Designing a minibinder against a Prevotellaceae ADP-ribosylglycohydrolase family protein

The target is an ADP-ribosylglycohydrolase family protein from Prevotellaceae, possibly a single domain of it. Its site is a broad, mostly helical surface that mixes small, aliphatic and aromatic residues with some polar ones. All structures and outcomes here are model predictions, so experiments could show different effects on binding.

Target sequence: MTSNAENICKLTHFDPRCVGSCVIVSSIIHALVFENRILDYEDVIGIAKQYDERIVPFVDLAYHEGLDSLCLDDEKSMGYTLRTLGAALWAYWHATSYKKGILKIVLSGGDADTNAAVAGAILGAKFGICHIPDEWRNGLLHASMLHDKVQEFYAMYR

Starting binder, 94 residues: HFDDFDKDSPESKIASVLYGVLLKFTQFLEKAKKDGKISSSSLDAFAEVMTALVGTFDKEIAKALVKIFKEILKPFGFEDKFEKFFEDLEKALS

Backbone model:
């Protein structure tokens, strides 16, 4: 699993920070889906050190210091960054619900759409689809399309 | 409705992850279409998450995910922004 995620990521990215971030996200999702397990701090730090030690401070801040410590509204953090990974890890370990986690990340400013996208993938896996607010699911102009595509996927592999 | 999903099955959990990604991706695409432009940072984030997701699962599930990602894009007219990315992913899964 880790090897497969690394190989796919390397075909589209060469920066070891990006590869490491991708492997962390993949490992979190795999553990949630197949092992019903939350990776602990040491699991994620181990991956970070394996790929690029510059990831480590953001893992540490996400686990130990909280969302504010990640400085998501720093103008140098615009775009997909290690702060984006940090926000997703904070949500993964500390958010009490899908809605509360996403709202706190969005309200922290910065590149809110980017940060919420990464956190949304992880929180969906952690809390389950039924815990995503109805108003968010049904408020999209394309809500029916989204529902149909996910139902098609679920039916295919059920 | 999704509330009938077996929460403990891998299929239900994969569907939940897929929905979570697609919810935010669809919201981003709706905003981009309304604005008439697409944020490069959000493109990069969705590409990164899609790459991680594709890399998490076996080839058959990963191929299905790529197909769904491409189909979600069609109504928004931003296919060209992801064309190289999907070509690279499909090559990796071939």
């Amino acid at each position: 699993m880790t090897s497969n995620a690394e190989n796919i990521c390397k075909l589209t990215h060469f920066d070891p920070r990006c590869v490491g971030s991708c492997v962390i996200v993949s490992s979190i999702i795999h553990a949630l889906v197949f092992e019903n397990r939350i990776l602990d701090y040491e699991d994620v730090i181990g991956i970070a050190k394996q790929y690029d030690e510059r990831i480590v401070p953001f893992v540490d801040l996400a686990y130990h210091e909280g969302l504010d410590s990640l400085c998501l509204d720093d103008e140098k953090s615009m775009g997909y960054t290690l702060r984006t990974l940090g926000a997703a890890l904070w949500a993964y370990w500390h958010a009490t619900s899908y809605k509360k986690g996403i709202l706190k990340i969005v309200l922290s400013g910065g590149d809110a759409d980017t940060n919420a996208a990464v956190a949304g993938a992880i929180l969906g896996a952690k809390f389950g689809i039924c815990h995503i607010p109805d108003e968010w699911r049904n408020g999209l102009l394309h809500a029916s399309m989204l529902h149909d595509k996910v139902q098609e996927f679920y039916a295919m592999y059920r | 409705h999704f509330d009938d999903f077996d929460k403990d099955s891998p299929e239900s959990k994969i569907a939940s992850v897929l929905y979570g990604v697609l919810l935010k991706f669809t919201q981003f695409l709706e905003k981009a279409k309304k604005d008439g432009k697409i944020s490069s940072s959000s493109l990069d984030a969705f590409a990164e998450v899609m790459t991680a997701l594709v890399g998490t699962f076996d080839k058959e599930i990963a191929k299905a995910l790529v197909k769904i990602f491409k189909e979600i894009l069609k109504p928004f007219g931003f296919e060209d922004k992801f064309e190289k990315f999907f070509e690279d992913l499909e090559k990796a899964l071939s």

The binder meets the site with its N-terminal loop and first three helices. Each step makes a few swaps in the current lead, meaning the best design so far, and they are kept only if the result surpasses it. Target residues are always labelled as such; all others belong to the binder.

1. Isoleucine in place of Leu22, with tyrosine in place of Ala64, is predicted to be damaging. Position 22, in helix 1, touches target Leu146 either way. In helix 3, Ala64 fits against target Phe153 and Tyr157, whereas tyrosine meets target Met156 instead, which suggests the ring cannot fit where the methyl group sits.

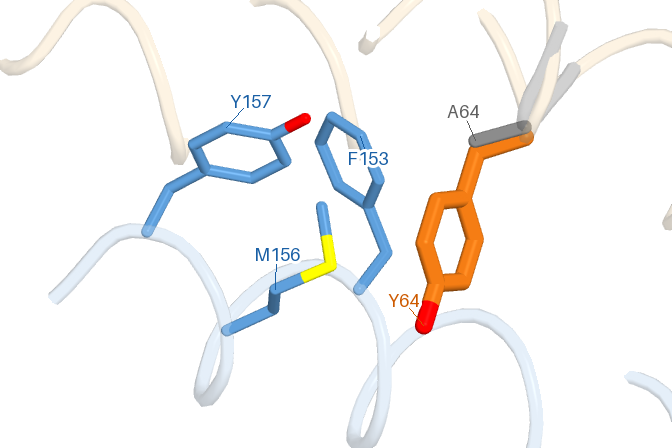
Tyrosine (orange) in place of Ala64 (gray), with target Phe153, Met156 and Tyr157 (blue). Throughout, dashed lines are the polar contacts of just the one model drawn; a bond that most other predictions lack is treated as absent in the text.

2. The modelled interface deteriorates with histidine in place of Ser16, tryptophan in place of Tyr19 and isoleucine in place of Gly55. His16 retains the hydrogen bond to the backbone of target Ile129, while Trp19 trades target Ile132 for target His147. In helix 2, Ile55 gains packing but gives up glycine's backbone hydrogen bonds to target Asn4 and Ala5. A branched side chain may prevent that close approach, though any of the swaps could contribute.

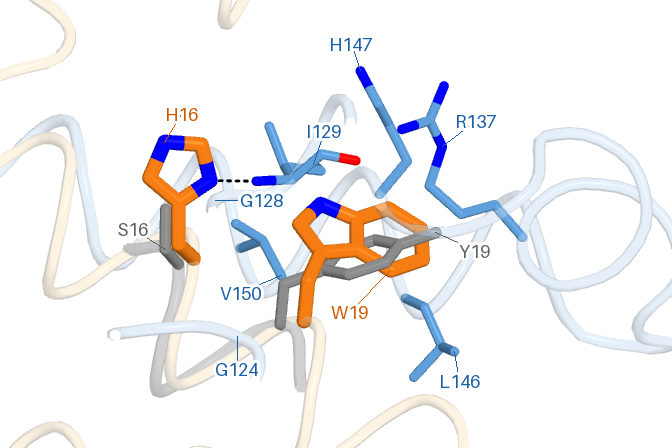
Tryptophan in place of Tyr19 and histidine in place of Ser16, with target Gly128, Ile129, Arg137 and His147.

3. Isoleucine in place of Asp3, glutamine in place of Phe5 and glycine in place of Lys13 are together expected to hurt. Position 3 only grazes the target in either form. Its loop neighbour Phe5 covers target Ile129 and Tyr154, where polar glutamine finds no lasting hold. Gly13 loses lysine's hydrogen bonds to target Leu32 and Asn36, and may also loosen helix 1.

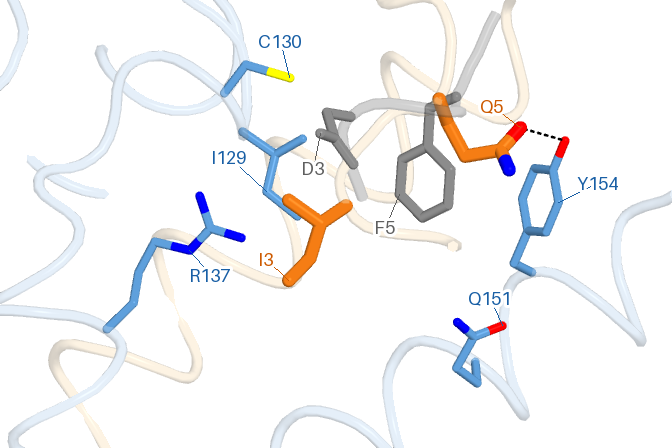
Glutamine in place of Phe5 and isoleucine in place of Asp3, with target Ile129, Cys130 and Tyr154.

4. Methionine in place of Ile14 and aspartate in place of Glu30 are predicted to be tolerated, leaving the current lead unchanged. Methionine fills the same hydrophobic space by target Val33 and Phe153. The shorter aspartate loses glutamate's hydrogen bonds to the target loop at Leu141 and His142, so these bonds may matter less than their appearance suggests.

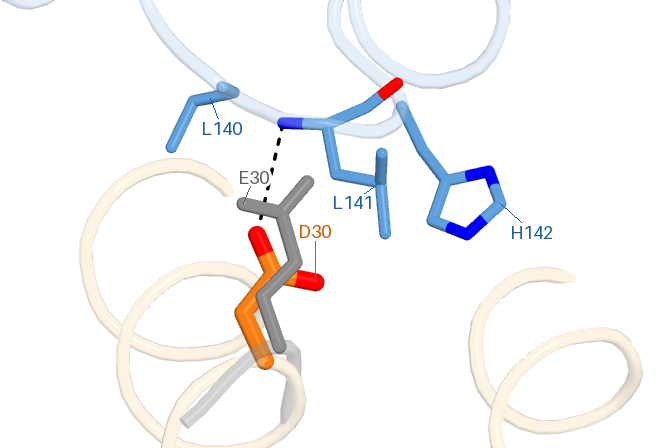
Aspartate in place of Glu30, with target Leu140, Leu141 and His142.

5. With arginine in place of Tyr19 and leucine in place of both Thr56 and Ala64, the modelled interface deteriorates sharply. Tyr19 nestles among target Ile129, Ile132, Arg137, Leu146 and Val150. Arginine keeps only the first, and its charge probably suits neither the hydrophobic residues nor the target's arginine. Leu56 lacks the hydroxyl that bonds to target Ser26, and Leu64 comes away from target Phe153 and Tyr157, so the blame may be shared.

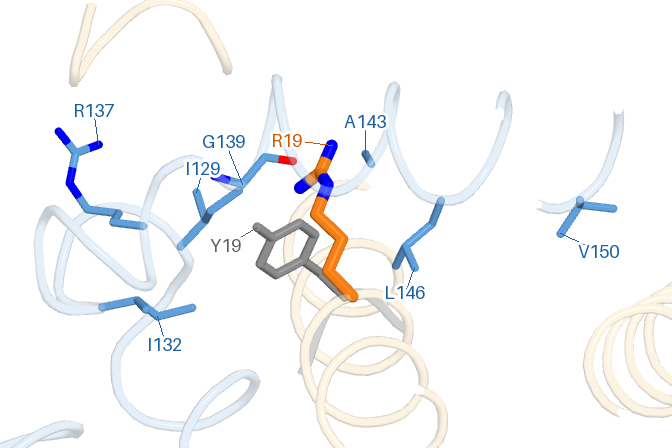
Arginine in place of Tyr19, with target Ile129, Ile132, Arg137, Leu146 and Val150.

6. Glycine in place of Val49, with asparagine in place of Phe57, is strongly disfavored by the calculation. In the current lead, Val49 of helix 2 rests on target Val118, and Phe57 in the following loop covers target Val33 and Phe34. The variant cannot be placed reliably on the target, so its contacts are unknown. Losing hydrophobic support at separate spots is a plausible cause.

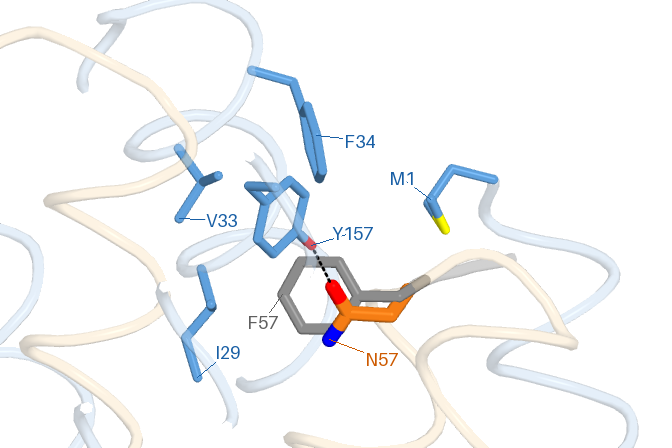
Asparagine in place of Phe57, with target Ile29, Val33 and Phe34.

7. Methionine in place of Phe5, proline in place of Glu11 and phenylalanine in place of Lys24 are predicted to be advantageous, and this becomes the current lead. In helix 1, Phe24 keeps lysine's contacts with target Ala116 and Ala117 and also reaches target Ile102 and Trp136. Such nonpolar surroundings probably suit a ring better than a charged chain. Pro11 adds target Arg158, while Met5 holds target Tyr154 but releases target Ile129. Phe24 offers an appealing explanation, but it is not tested alone.

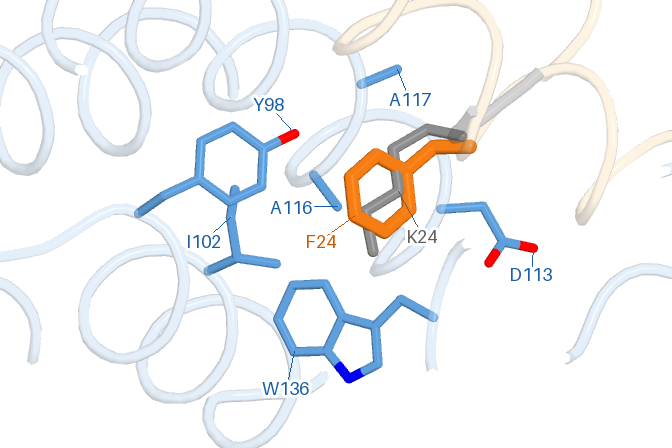
Phenylalanine in place of Lys24, with target Ile102, Ala116, Ala117 and Trp136.

8. Leucine in place of Ser16 and lysine in place of Ala52 are expected to hurt. Serine lies close against target Gly124 and Gly128 and hydrogen-bonds to the backbone of target Ile129. Leucine loses that bond and the contact with target Gly124, hinting that a small polar residue fits best. Lys52 still touches target Cys22 and Val25, but brings a charge to a largely nonpolar patch.

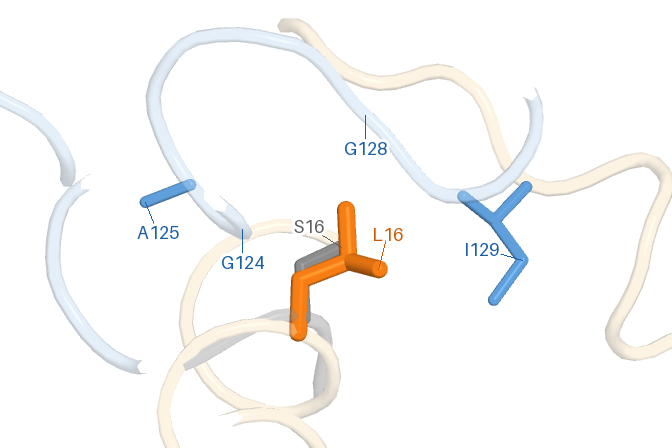
Leucine in place of Ser16, with target Gly124, Ala125, Gly128 and Ile129.

9. Phenylalanine in place of Pro10, methionine in place of Leu22 and proline in place of Ser42 are predicted to be severely damaging. Phe10 adds target Val33 to the existing contact with target Phe34, and Met22 stays on target Leu146. Pro42 loses serine's hydrogen bond to target Asp111. These contacts hardly explain so large a drop; removing a proline from helix 1 and adding one to helix 2 may disturb the binder's shape.

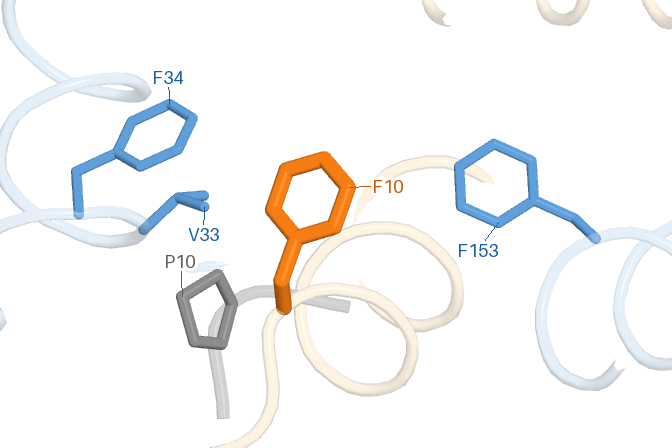
Phenylalanine in place of Pro10, with target Val33, Phe34 and Phe153.

10. Glutamate in place of Pro11 and serine in place of Val17 are neutral in the calculation and are not kept. The restored glutamate touches the same target residues as proline, Tyr154, Tyr157 and Arg158, which suggests proline is not the main source of the gain in step 7. Ser17 gives up target Ile29 but hydrogen-bonds to the backbone of target Ala121, perhaps an even trade.

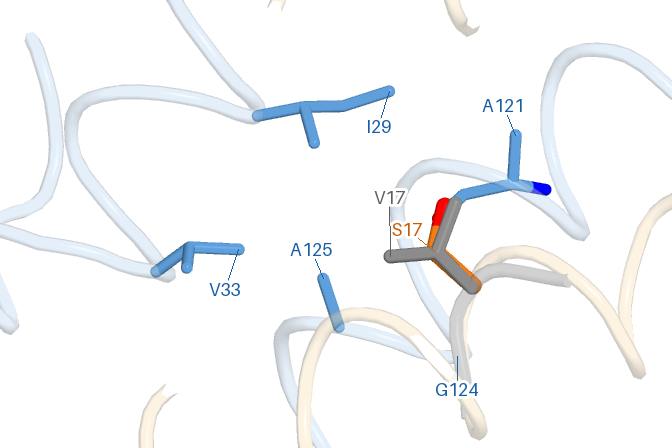
Serine in place of Val17, with target Ile29, Ala121 and Ala125.

11. With isoleucine in place of Phe2 and tryptophan in place of Phe28, the modelled interface holds steady and the current lead stands. Ile2 preserves the packing against target Ile129, His147, Val150 and Gln151 and adds target Tyr154. Trp28 leans on target Asp113 as phenylalanine does. Both positions seem to accept another sizeable hydrophobic residue.

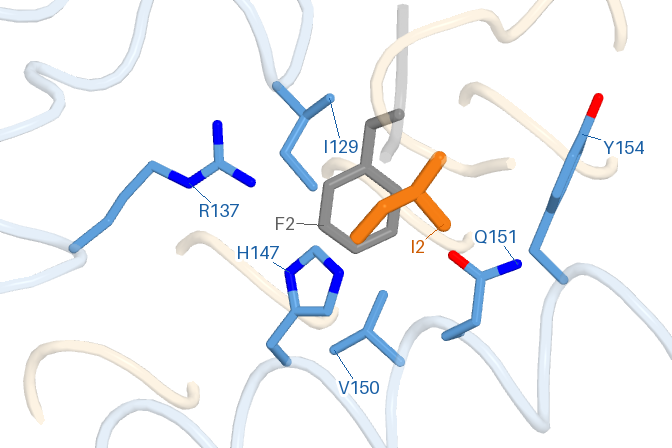
Isoleucine in place of Phe2, with target Ile129, His147, Val150, Gln151 and Tyr154.

12. Tyrosine in place of Pro10, tryptophan in place of Ala15 and arginine in place of Phe28 are expected to hurt badly. Ala15 tucks against target Phe153 and Tyr154, whereas tryptophan lands on target Leu146 and Val150, possibly crowding helix 1. Tyr10 stays on target Phe34, though this is again a large drop with an aromatic residue replacing that proline. Arg28 forms a salt bridge with target Asp111 and a hydrogen bond to target Thr114, without rescuing the combination.

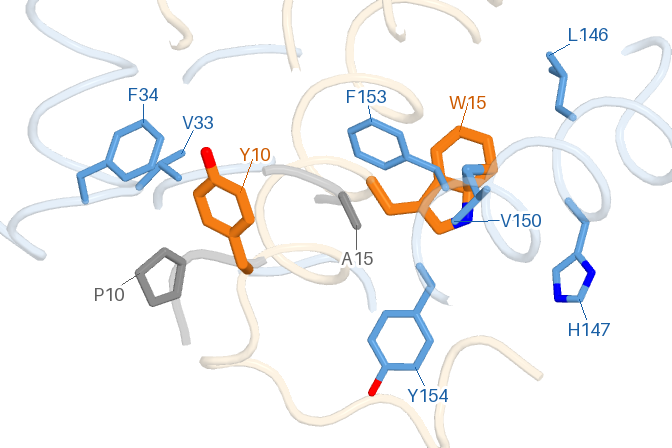
Tryptophan in place of Ala15 and tyrosine in place of Pro10, with target Phe34, Leu146, Val150, Phe153 and Tyr154.

13. Alanine in place of Val17 and methionine in place of Val21 are favored by the calculation, and both join the current lead. They sit a turn apart on helix 1, facing a row of target alanines. Ala17 lets go of target Ile29 but keeps target Ala121 and Ala125, while Met21 extends from target Ala117 to target Ala121. Backbone hydrogen bonds also appear from Gly20 to target Tyr98 and from Asp6 to target Tyr154. Redistributing the bulk may let the helix settle better, although neither swap is isolated.

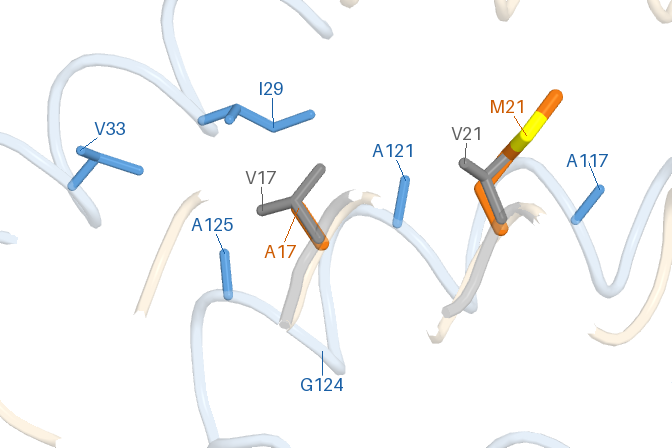
Alanine in place of Val17 and methionine in place of Val21, with target Ala117, Ala121 and Ala125.

14. Serine in place of His1, isoleucine in place of Ala52 and tyrosine in place of Phe76 are predicted to be tolerated, with no gain to carry forward. Ser1 hydrogen-bonds to target Arg137 and His147, and Ile52 picks up target Cys22 and Val118. However, Tyr76 loses target Met145, and Thr26 and Gln27 leave target Leu140, so gains and losses may cancel.

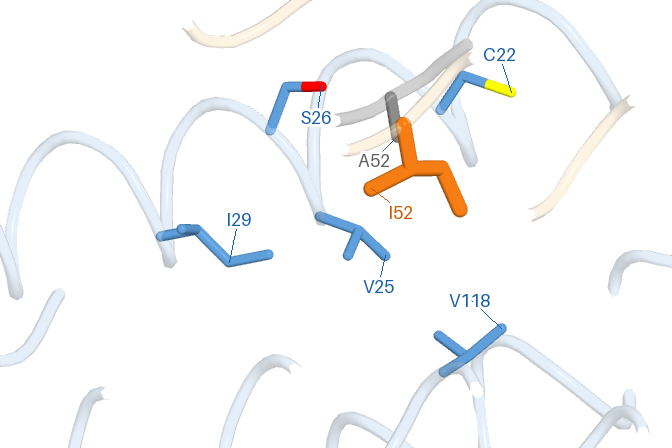
Isoleucine in place of Ala52, with target Cys22, Val25, Ser26 and Val118.

15. Serine in place of Thr51 and isoleucine in place of Val54, both in helix 2, are expected neither to help nor to hurt, and are dropped. Without threonine's methyl group, position 51 only brushes target Ile8, Cys9 and Cys22, apparently at little cost. Position 54 remains at the fringe, near target Ile8.

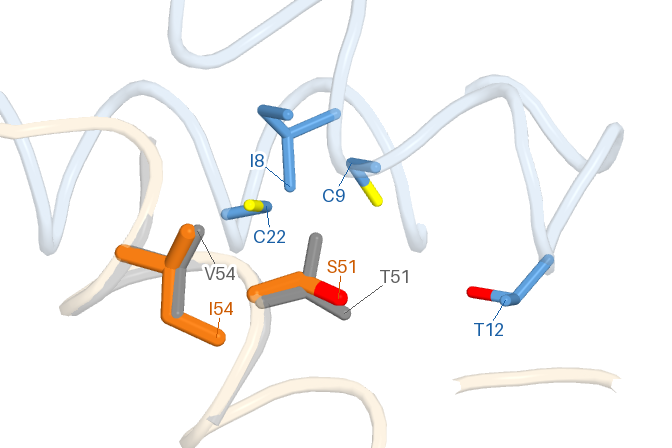
Serine in place of Thr51 and isoleucine in place of Val54, with target Ile8, Cys9, Thr12 and Cys22.

16. Serine in place of Thr51, now with alanine in place of Val66 and glutamate in place of Ala92, leaves the modelled interface about as good as before, so the current lead stays. Here serine does rest against target Ile8 and Cys9. Position 66 has no consistent contact with the target, and Glu92 in helix 4 merely skims target Asn7 and Ile8. Once again, the methyl group of Thr51 looks dispensable.

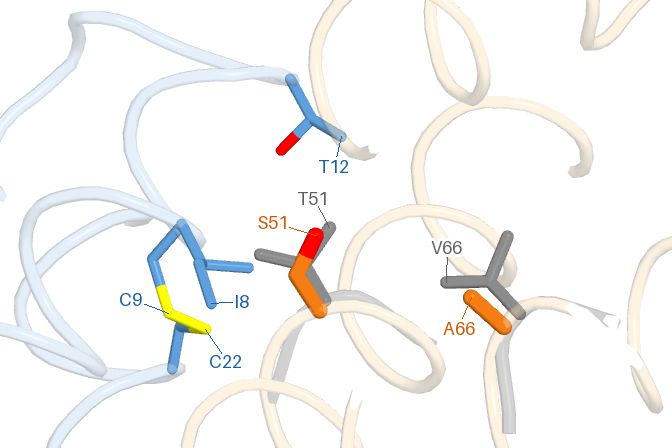
Serine in place of Thr51 and alanine in place of Val66, with target Ile8, Cys9, Thr12 and Cys22.

The best design overall comes from step 13. It carries methionine in place of Phe5, proline in place of Glu11, alanine in place of Val17, methionine in place of Val21 and phenylalanine in place of Lys24. The calculation favors it over the start by a wide margin and models its interface with confidence.

Final binder: HFDDMDKDSPPSKIASALYGMLLFFTQFLEKAKKDGKISSSSLDAFAEVMTALVGTFDKEIAKALVKIFKEILKPFGFEDKFEKFFEDLEKALS

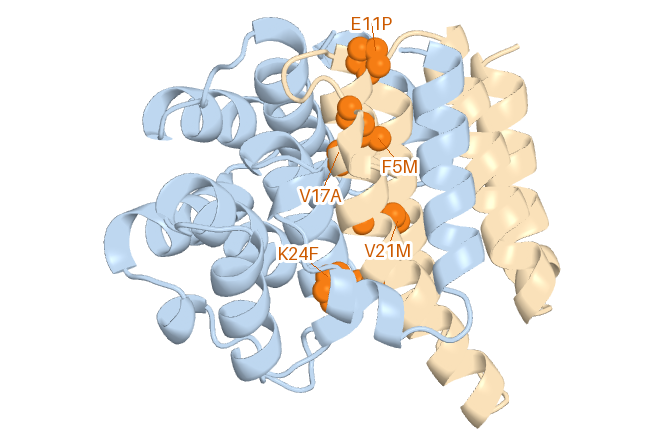
The whole final complex, with the target pale blue, the binder pale orange and the side chains that differ from the start as orange spheres.

For this target, the predictions favor a helix 1 whose side chain sizes follow the surface. That means small residues at positions 15 to 17, with Ser16 bonding to the target backbone, methionine at 21 over the target's alanines, tyrosine at 19 among target Ile129, Ile132 and Leu146, and phenylalanine at 24 reaching target Ile102 and Trp136. Around this core they favor hydrophobic residues at 2, 5, 14, 49 and 57, the hydrogen bonds of Lys13, Gly55 and Thr56, and alanine at 64 against target Phe153 and Tyr157. Positions 11, 30 and 51 appear more forgiving.

The predictions disfavor designs that put bulk at 15, 16, 55 or 64, bring positive charge to 19 or 52, strip the hydrophobic side chains from 5, 49 or 57, replace Pro10 with an aromatic residue, or put proline at 42. Because every step combines swaps, each of these preferences is an inference, but together they point to close fit and nonpolar packing as more useful here than additional polar bonds.